The site on this B12-binding domain-containing protein from Bacillota posed a problem of mixed chemistry. Its largely helical surface exposed aliphatic and aromatic side chains among amides, hydroxyls and acids, so an antibody Fv had to cover the greasy patches without stranding their polar neighbours. All structures and binding outcomes here were computed, and none was measured.

Target sequence: MTREELLKAIITELQKGKIKDFNEHVQEALREQIPATVLLNDAFLVAMQNVADKWSQGKAFIPEVLIAAGCLNSGLD

Starting Fv: VH: QVQLVQSGGGVVQPGRSLKLSCLASGYTYNFYFMNWVKQRPGRGLEWIGRIYPRKGTIHYNQDFKDRFTISRDKSKNTLYLQMNSLRPEDTAVYYCARALLPMFVDWGQGTLVTVSS VL: DIQMTQSPSTLSASVGDRVTITCKASENIYIALSWYQQKPGKAPKLLIYGASNLQTGVPSRFSGSGSGTDFTLTISSLQPDDFATYYCGQQYDIPATFGQGTKVEVK

The predicted pose of the binder on its target:
């Protein structure tokens, strides 16, 4: 899986609340020596912005996303 | 450190207006929602509304929509609550809160507003 | 609007007690429920998000459970720092709404 494909998978899994797949692919990205700052900026923050944008427009969010969002918020501190 | 520093409260007469401020600092991310929450003495929490700063989208609790206005100054990273035609039942502590989606993850210290003759 | 009903409104307890607070939503909110702690003169503090997930820094004696409409906050062994008012809040639909609060006080 290319770096681009892996980051896109992480974005999708975070947005859909697929926590197990998300965790596995984050670990794969770390094993592939993708920098933590790349994971943060190019996957995690992108996914959160997309979910927030849609919710601001009145679209429902997938409740399991809240679990991933809470973990991300703790790390952003 | 995320900080939400509130100001602008005080004692006012019924029928008057007041503008509350909430200065946000310690983060740069644009996907958080900013909220106002009311708490009357001895009562629970009541959501007033929110703004999504990235898009400027504002949502109100219908009970407040006619008298209260939420706004933001991007250049000062400051959230405002304009309260008009104040009534004694508006006497409360008003909180601003930063939300990740709908989770209120950070709260300001609260601002007391007292509406009394 | 989704109404949130907490019980009890007041709970007298001693240090070491197991404390259980319930919250019922008038509609299905899946797991989109948070619990907040508030001490006198202080802002609320997030304890639990997504019904059962502890916020960073919250002691492990706090736990949450439930989904759909029925939710529970449990303090396994009450400590002196836990005497406070607790609120459930739903963030699934607008307007955001809160339970009326449960005051946990010294027996």
């Amino acid at each position: 899986m290319t770096r681009e494909e892996l980051l896109k998978a992480i974005i999708t899994e975070l947005q859909k609340g697929k926590i197990k797949d998300f965790n596995e692919h984050v670990q794969e990205a770390l094993r592939e020596q993708i920098p933590a700052t790349v994971l943060l900026n190019d996957a995690f923050l992108v996914a959160m912005q997309n979910v927030a944008d849609k919710w601001s427009q009145g679209k429902a969010f997938i409740p399991e996303v809240l679990i991933a969002a809470g973990c991300l918020n703790s790390g952003l501190d | 450190q995320v900080q939400l520093v509130q100001s602008g409260g005080g004692v006012v007469q019924p029928g008057r207006s007041l503008k509350l401020s909430c200065l946000a600092s310690g983060y740069t991310y644009n996907f958080y929602f900013m909220n106002w929450v009311k708490q009357r003495p001895g009562r629970g929490l009541e959501w007033i509304g929110r703004i999504y700063p990235r898009k400027g989208t504002i949502h109100y609790n219908q009970d407040f929509k006619d008298r209260f206005t939420i706004s933001r100054d991007k250049s000062k990273n400051t959230l405002y609550l304009q309260m008009n035609s104040l009534r004694p039942e508006d006497t409360a502590v008003y909180y601003c809160a930063r939300a990740l989606l709908p989770m209120f993850v950070d709260w300001g210290q609260g601002t007391l507003v007292t509406v009394s003759s | 609007d989704i109404q949130m009903t907490q019980s009890p409104s007041t709970l007298s307890a001693s240090v070491g007690d197991r404390v259980t607070i319930t919250c019922k939503a008038s509609e299905n909110i899946y797991i989109a429920l948070s619990w907040y702690q508030q001490k006198p003169g202080k802002a609320p503090k997030l304890l639990i998000y997504g019904a059962s997930n502890l916020q960073t820094g919250v002691p492990s004696r706090f736990s949450g459970s439930g989904s759909g409409t029925d939710f529970t906050l449990t303090i396994s062994s009450l400590q002196p720092d836990d005497f406070a008012t607790y609120y459930c809040g739903q963030q699934y639909d607008i307007p955001a709404t809160f339970g009326q609060g449960t005051k946990v006080e010294v027996k």

H: and L: mark the binder's heavy and light chains, and unprefixed residues belong to the target. Numbering is sequential along each chain.

## Mutant 1: H:Phe31

The replacement of H:phenylalanine 31 to glutamine removed a ring that lay against Leu45, Met48, Gln49 and Leu76. Next to the starting design, the mutant was predicted to bind far worse. It could not be placed reliably, perhaps because an amide suited this mostly nonpolar patch poorly.

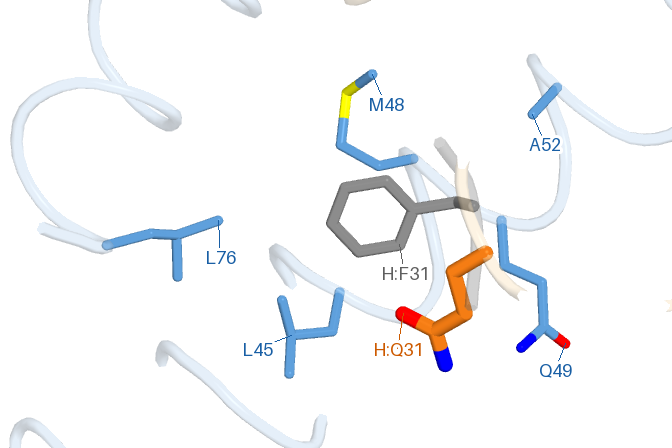
H:phenylalanine 31 (gray) to glutamine (orange), overlaid on the earlier pose, with target Leu45, Met48, Gln49 and Leu76 in blue. The close-ups each come from a single predicted structure, whose polar contacts are dashed; the description keeps to bonds found in a majority of the models.

## Mutant 2: H:Tyr52, H:His59, L:Thr56

This mutant combined H:tyrosine 52 to valine, H:histidine 59 to leucine and L:threonine 56 to serine. The tyrosine had covered Ala52 and Ser56 and hydrogen-bonded to Asp53, the histidine had touched Ser56, and the threonine had bonded to Ser74. The result was a far weaker predicted binder than the current lead. No dependable pose emerged. Losing the tyrosine's ring and hydroxyl was a plausible cause, though not isolated.

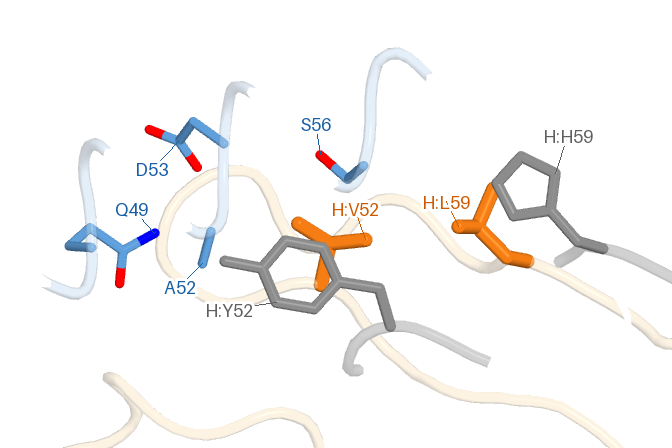
H:tyrosine 52 to valine and H:histidine 59 to leucine, with Ala52, Asp53 and Ser56.

## Mutant 3: H:Pro102

H:proline 102 to threonine altered a CDR-H3 residue resting on Trp55, Phe61 and Leu66. Predicted binding was stronger, and this mutant became the current lead. The threonine kept both aromatic contacts and gave up Leu66, while H:Leu101 gained Phe61. Releasing proline's backbone constraint may have let the loop settle better.

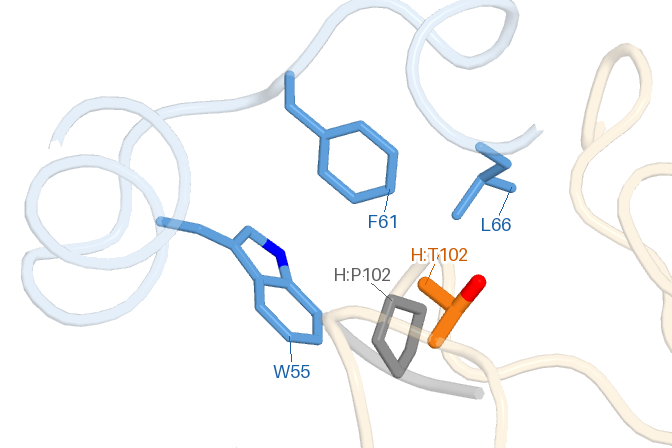
H:proline 102 to threonine, with Trp55, Phe61 and Leu66.

## Mutant 4: H:Phe31, H:Lys55

H:phenylalanine 31 to isoleucine came with H:lysine 55 to asparagine. The ring had touched Leu45, Met48 and Gln49, and the lysine Asp53. Compared with the current lead, the pair was modelled to bind better and was carried forward. H:Ile31 retained Met48 and Gln49, and H:Asn55 hydrogen-bonded to Ser56. Isoleucine probably preserved nonpolar cover that glutamine could not, but either replacement could have supplied the gain.

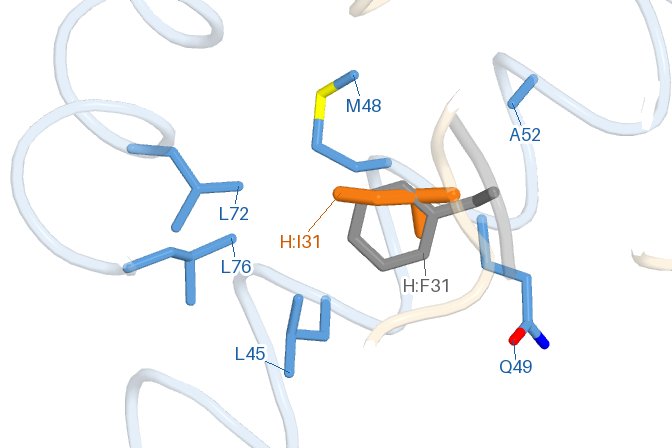
H:phenylalanine 31 to isoleucine, with Leu45, Met48 and Gln49.

## Mutant 5: H:Asn30, H:Val105, L:Ala32

The replacements were H:asparagine 30 to threonine, H:valine 105 to leucine and L:alanine 32 to leucine. The old residues had respectively grazed Gln49, leaned on Asn73 and brushed Leu66. The mutant was computed to be a weaker binder than the current lead. H:Thr30 still grazed Gln49, H:Leu105 loosened from Asn73, and L:Leu32 reached Phe61, Pro63 and Leu66. Other light-chain contacts with Pro63, Glu64 and Ile67 disappeared, suggesting that added bulk displaced neighbours.

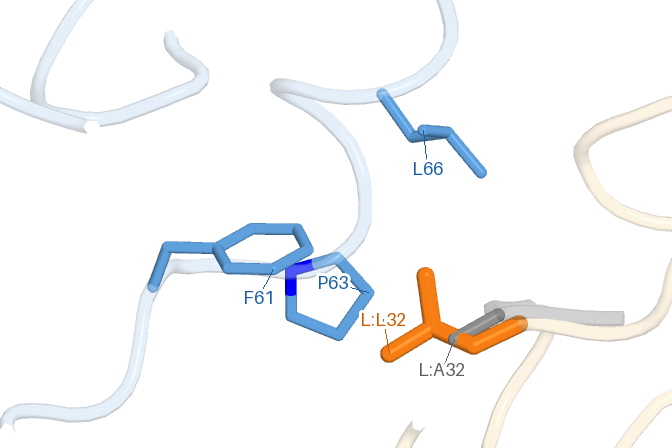
L:alanine 32 to leucine, with Phe61, Pro63 and Leu66.

## Mutant 6: H:Thr57, H:Leu101

H:threonine 57 to serine accompanied H:leucine 101 to valine. The threonine had touched Ser56, while the leucine nestled among Met48, Val51, Ala52, Trp55, Phe61 and Leu66. Modelled binding afterwards was weaker. H:Ser57 bonded to the Ser56 backbone, but H:Val101 lost Met48, Val51 and Ala52. Valine was probably too short to fill this hydrophobic hollow.

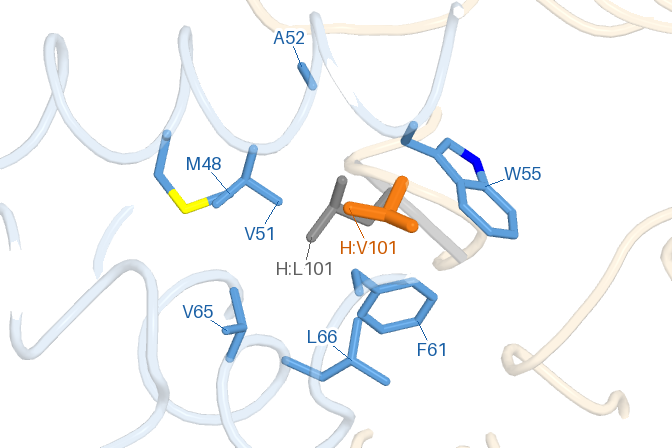
H:leucine 101 to valine, with Met48, Val51, Ala52, Trp55, Phe61 and Leu66.

## Mutant 7: H:Phe33, H:Arg54, L:Tyr92

This mutant carried H:phenylalanine 33 to tyrosine, H:arginine 54 to serine and L:tyrosine 92 to histidine. H:Phe33 had covered Ala52, Trp55 and Ser56, H:Arg54 had bonded to Gln49 and formed a salt bridge with Asp53, and L:Tyr92 had met Pro63. Beside the current lead, it was predicted to bind far worse. Without a trustworthy pose the cause stayed open, although removing the charge or burying a new hydroxyl could each have been costly.

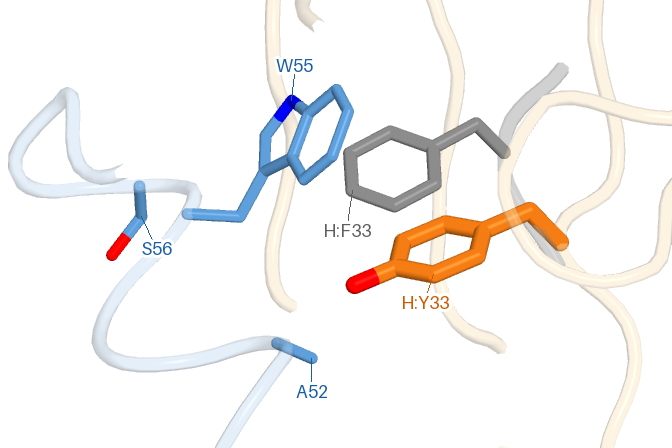
H:phenylalanine 33 to tyrosine, with Ala52, Trp55 and Ser56.

## Mutant 8: H:Tyr32, H:Thr102, L:Tyr49

H:tyrosine 32 to histidine joined H:threonine 102 to alanine and L:tyrosine 49 to arginine. H:Tyr32 had bonded to Asn73 and touched Leu76, H:Thr102 had met Trp55 and Phe61, and L:Tyr49 had covered Leu66, Ile67 and Gly70. This was a much weaker computed binder than the current lead. The histidine only skimmed Leu76, the alanine met only Leu66, and the arginine kept only Gly70. Thinner nonpolar packing and the missing hydrogen bond likely shared the blame.

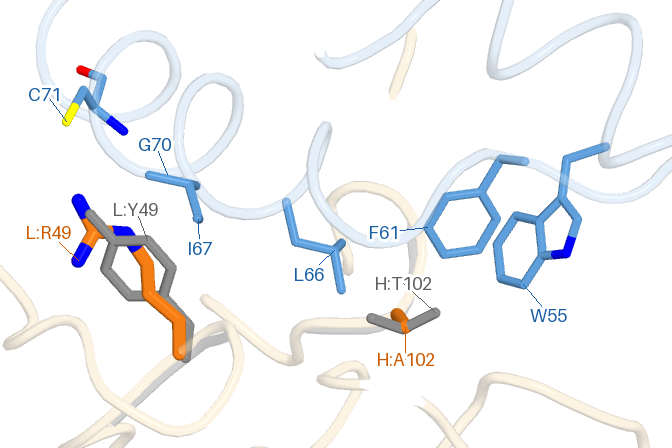
L:tyrosine 49 to arginine and H:threonine 102 to alanine, with Trp55, Phe61, Leu66, Ile67 and Gly70.

## Mutant 9: H:Thr102, L:Gln91

H:threonine 102 to proline was paired with L:glutamine 91 to leucine. Both old residues had touched Trp55, and the threonine also Phe61. Binding was predicted to weaken. L:Leu91 kept Trp55 and the proline regained Leu66, but H:Leu101 lost Phe61. This mirrored mutant 3 and pointed to the proline, without clearing L:Leu91.

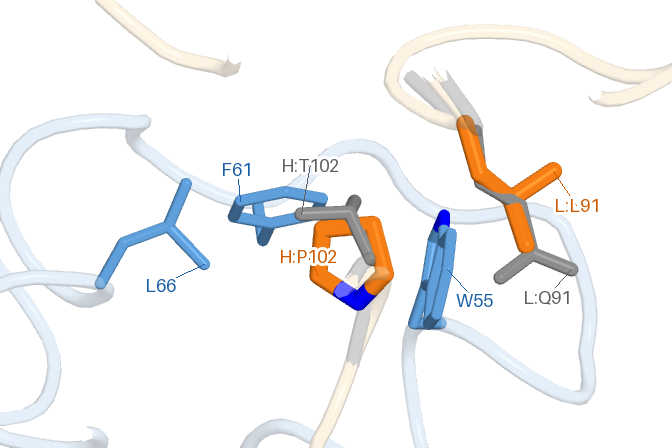
H:threonine 102 to proline and L:glutamine 91 to leucine, with Trp55, Phe61 and Leu66.

## Mutant 10: H:Tyr52, L:Thr56

H:tyrosine 52 to histidine and L:threonine 56 to glutamine changed hydrogen-bond partners of Asp53 and Ser74, respectively. Against the current lead, the mutant was modelled to bind far worse. The histidine preserved the tyrosine's contacts, while the glutamine scarcely reached Ser74. Elsewhere, H:Phe33 lost Ser56, H:Met103 lost Leu66, and H:Arg54 lost its bond to Gln49. These scattered losses suggested a shifted fit but only partly explained so large a drop.

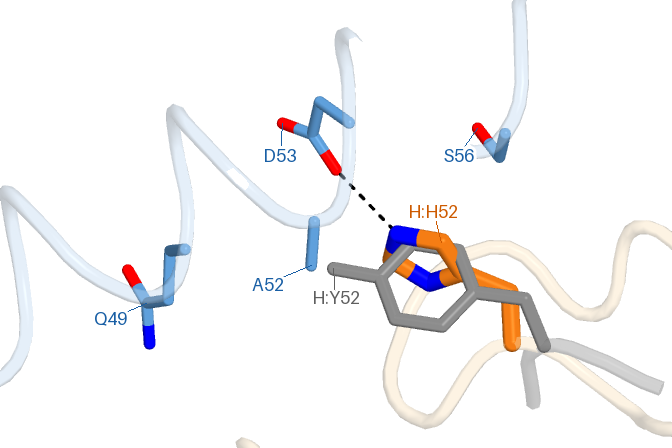
H:tyrosine 52 to histidine, with Gln49, Ala52, Asp53 and Ser56.

## Mutant 11: L:Ile31, L:Tyr49

L:isoleucine 31 to leucine came with L:tyrosine 49 to serine. The isoleucine had spanned Pro63, Glu64 and Ile67, and the framework tyrosine Leu66, Ile67 and Gly70. The mutant was a far weaker predicted binder than the current lead. L:Leu31 held only Ile67, L:Ser49 just brushed Gly70, and H:Met103 and L:Asn53 lost Leu66 and Ile67, respectively. Uncovering this hydrophobic helix face was the likely cost.

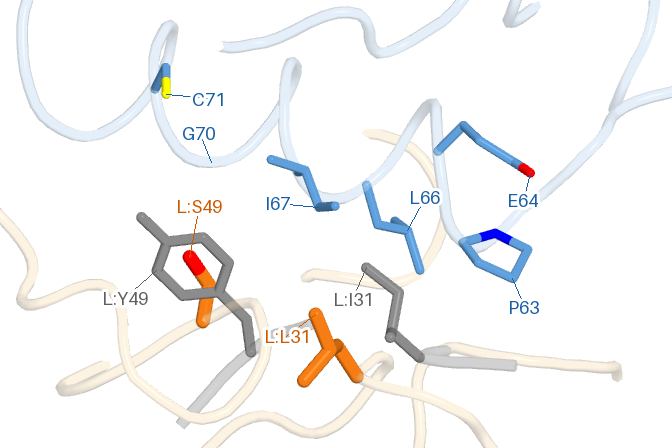
L:isoleucine 31 to leucine and L:tyrosine 49 to serine, with Pro63, Glu64, Leu66, Ile67 and Gly70.

## Mutant 12: L:Tyr30, L:Ala32

L:tyrosine 30 to aspartate and L:alanine 32 to leucine changed residues that had rested on Pro63 and grazed Leu66. Computed binding was about the same, so the current lead stayed. The aspartate kept Pro63 but sat near the like-charged Glu64. The leucine's packing against Phe61, Pro63 and Leu66 may have offset contacts lost elsewhere with Trp55, Glu64 and Ser74.

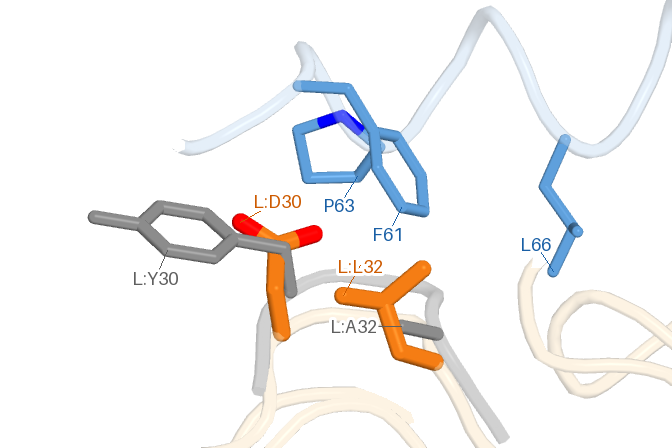
L:alanine 32 to leucine and L:tyrosine 30 to aspartate, with Phe61, Pro63 and Leu66.

## Mutant 13: H:Asn55, H:Arg98, L:Ile31

The replacements were H:asparagine 55 to threonine, H:arginine 98 to lysine and L:isoleucine 31 to serine. The originals had supplied, in order, a hydrogen bond to Ser56, a salt bridge to Asp77, and cover for Pro63, Glu64 and Ile67. Expected binding was weaker. The threonine and serine made only glancing contacts and the lysine no steady one, while H:Arg54 lost its Gln49 bond and H:Leu100 left Asn73. Shorter reach at any of the replaced positions could have been responsible.

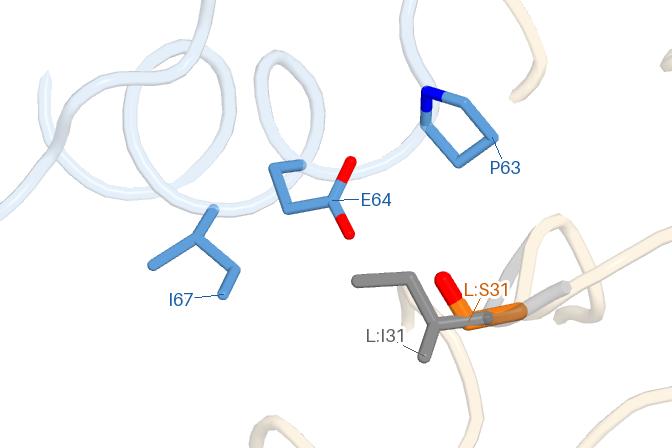
L:isoleucine 31 to serine, with Pro63, Glu64 and Ile67.

## Mutant 14: H:Asn30

H:asparagine 30 to threonine, now alone, changed a residue that had only skimmed Gln49. Next to the current lead, the mutant was predicted to bind about equally well and was not kept. Threonine made the same faint contact, suggesting that the leucines were behind the decline in mutant 5.

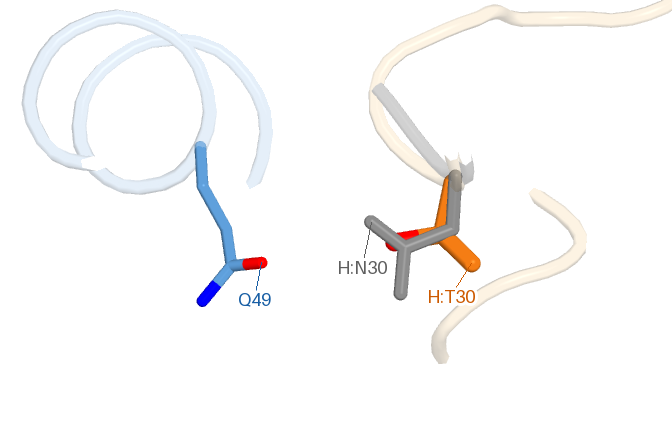
H:asparagine 30 to threonine, with Gln49.

## Mutant 15: H:Asn30, H:Arg54, L:Tyr30

H:asparagine 30 to threonine returned with H:arginine 54 to lysine and L:tyrosine 30 to aspartate. The asparagine had grazed Gln49, the arginine had bonded to Gln49 and paired with Asp53, and the tyrosine had touched Pro63. The mutant was a stronger predicted binder than the current lead and succeeded it. H:Lys54 kept the salt bridge but gave up the bond to Gln49, which now bonded to H:Thr30 and H:Tyr52. L:Asp30 held Pro63, again near Glu64. Lysine may have freed Gln49 for new partners, though its effect was not isolated.

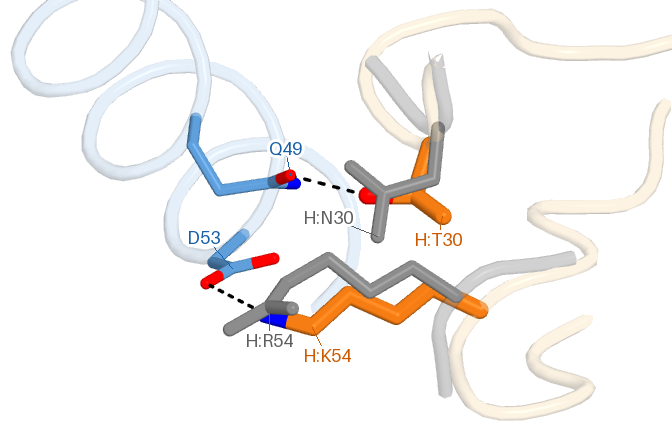
H:arginine 54 to lysine and H:asparagine 30 to threonine, with Gln49 and Asp53.

## The resulting design and the site's preferences

Mutant 15 was the best overall, with a confidently modelled interface and far better predicted binding than the start. It carried H:Thr30, H:Ile31, H:Lys54, H:Asn55, H:Thr102 and L:Asp30.

Final Fv: VH: QVQLVQSGGGVVQPGRSLKLSCLASGYTYTIYFMNWVKQRPGRGLEWIGRIYPKNGTIHYNQDFKDRFTISRDKSKNTLYLQMNSLRPEDTAVYYCARALLTMFVDWGQGTLVTVSS VL: DIQMTQSPSTLSASVGDRVTITCKASENIDIALSWYQQKPGKAPKLLIYGASNLQTGVPSRFSGSGSGTDFTLTISSLQPDDFATYYCGQQYDIPATFGQGTKVEVK

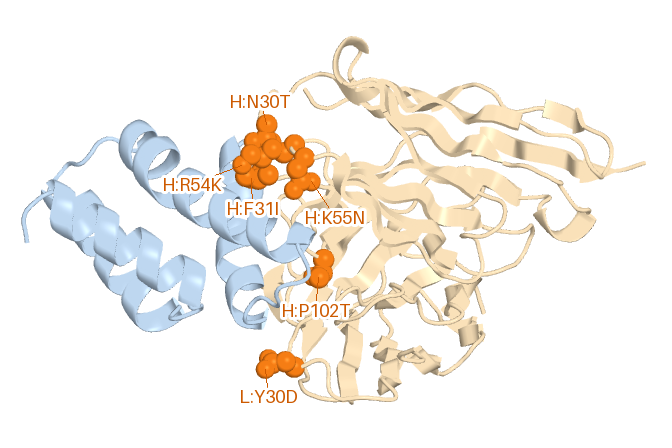
The final complex, with the target pale blue, the binder pale orange and side chains differing from the start as orange spheres.

The predictions favored a hydrophobic centre, with H:Leu101 reaching from Met48 to Phe61 and threonine rather than proline beside it at H:102. Around that centre they favored nonpolar cover from H:31 over Met48, and from L:Ile31 and L:Tyr49 over Ile67. At the polar rim, the preferred arrangement was a positive H:54 facing Asp53, tyrosine at H:52, and hydrogen-bond partners for Gln49, Ser56, Asn73 and Ser74.

They argued against glutamine at H:31 and, less certainly because the replacements came in groups, against shortening H:Leu101 or L:Ile31, replacing H:Tyr32, H:Tyr52 or L:Tyr49, or removing the charge at H:54. Extra bulk at L:32 added contacts but accompanied no predicted gain.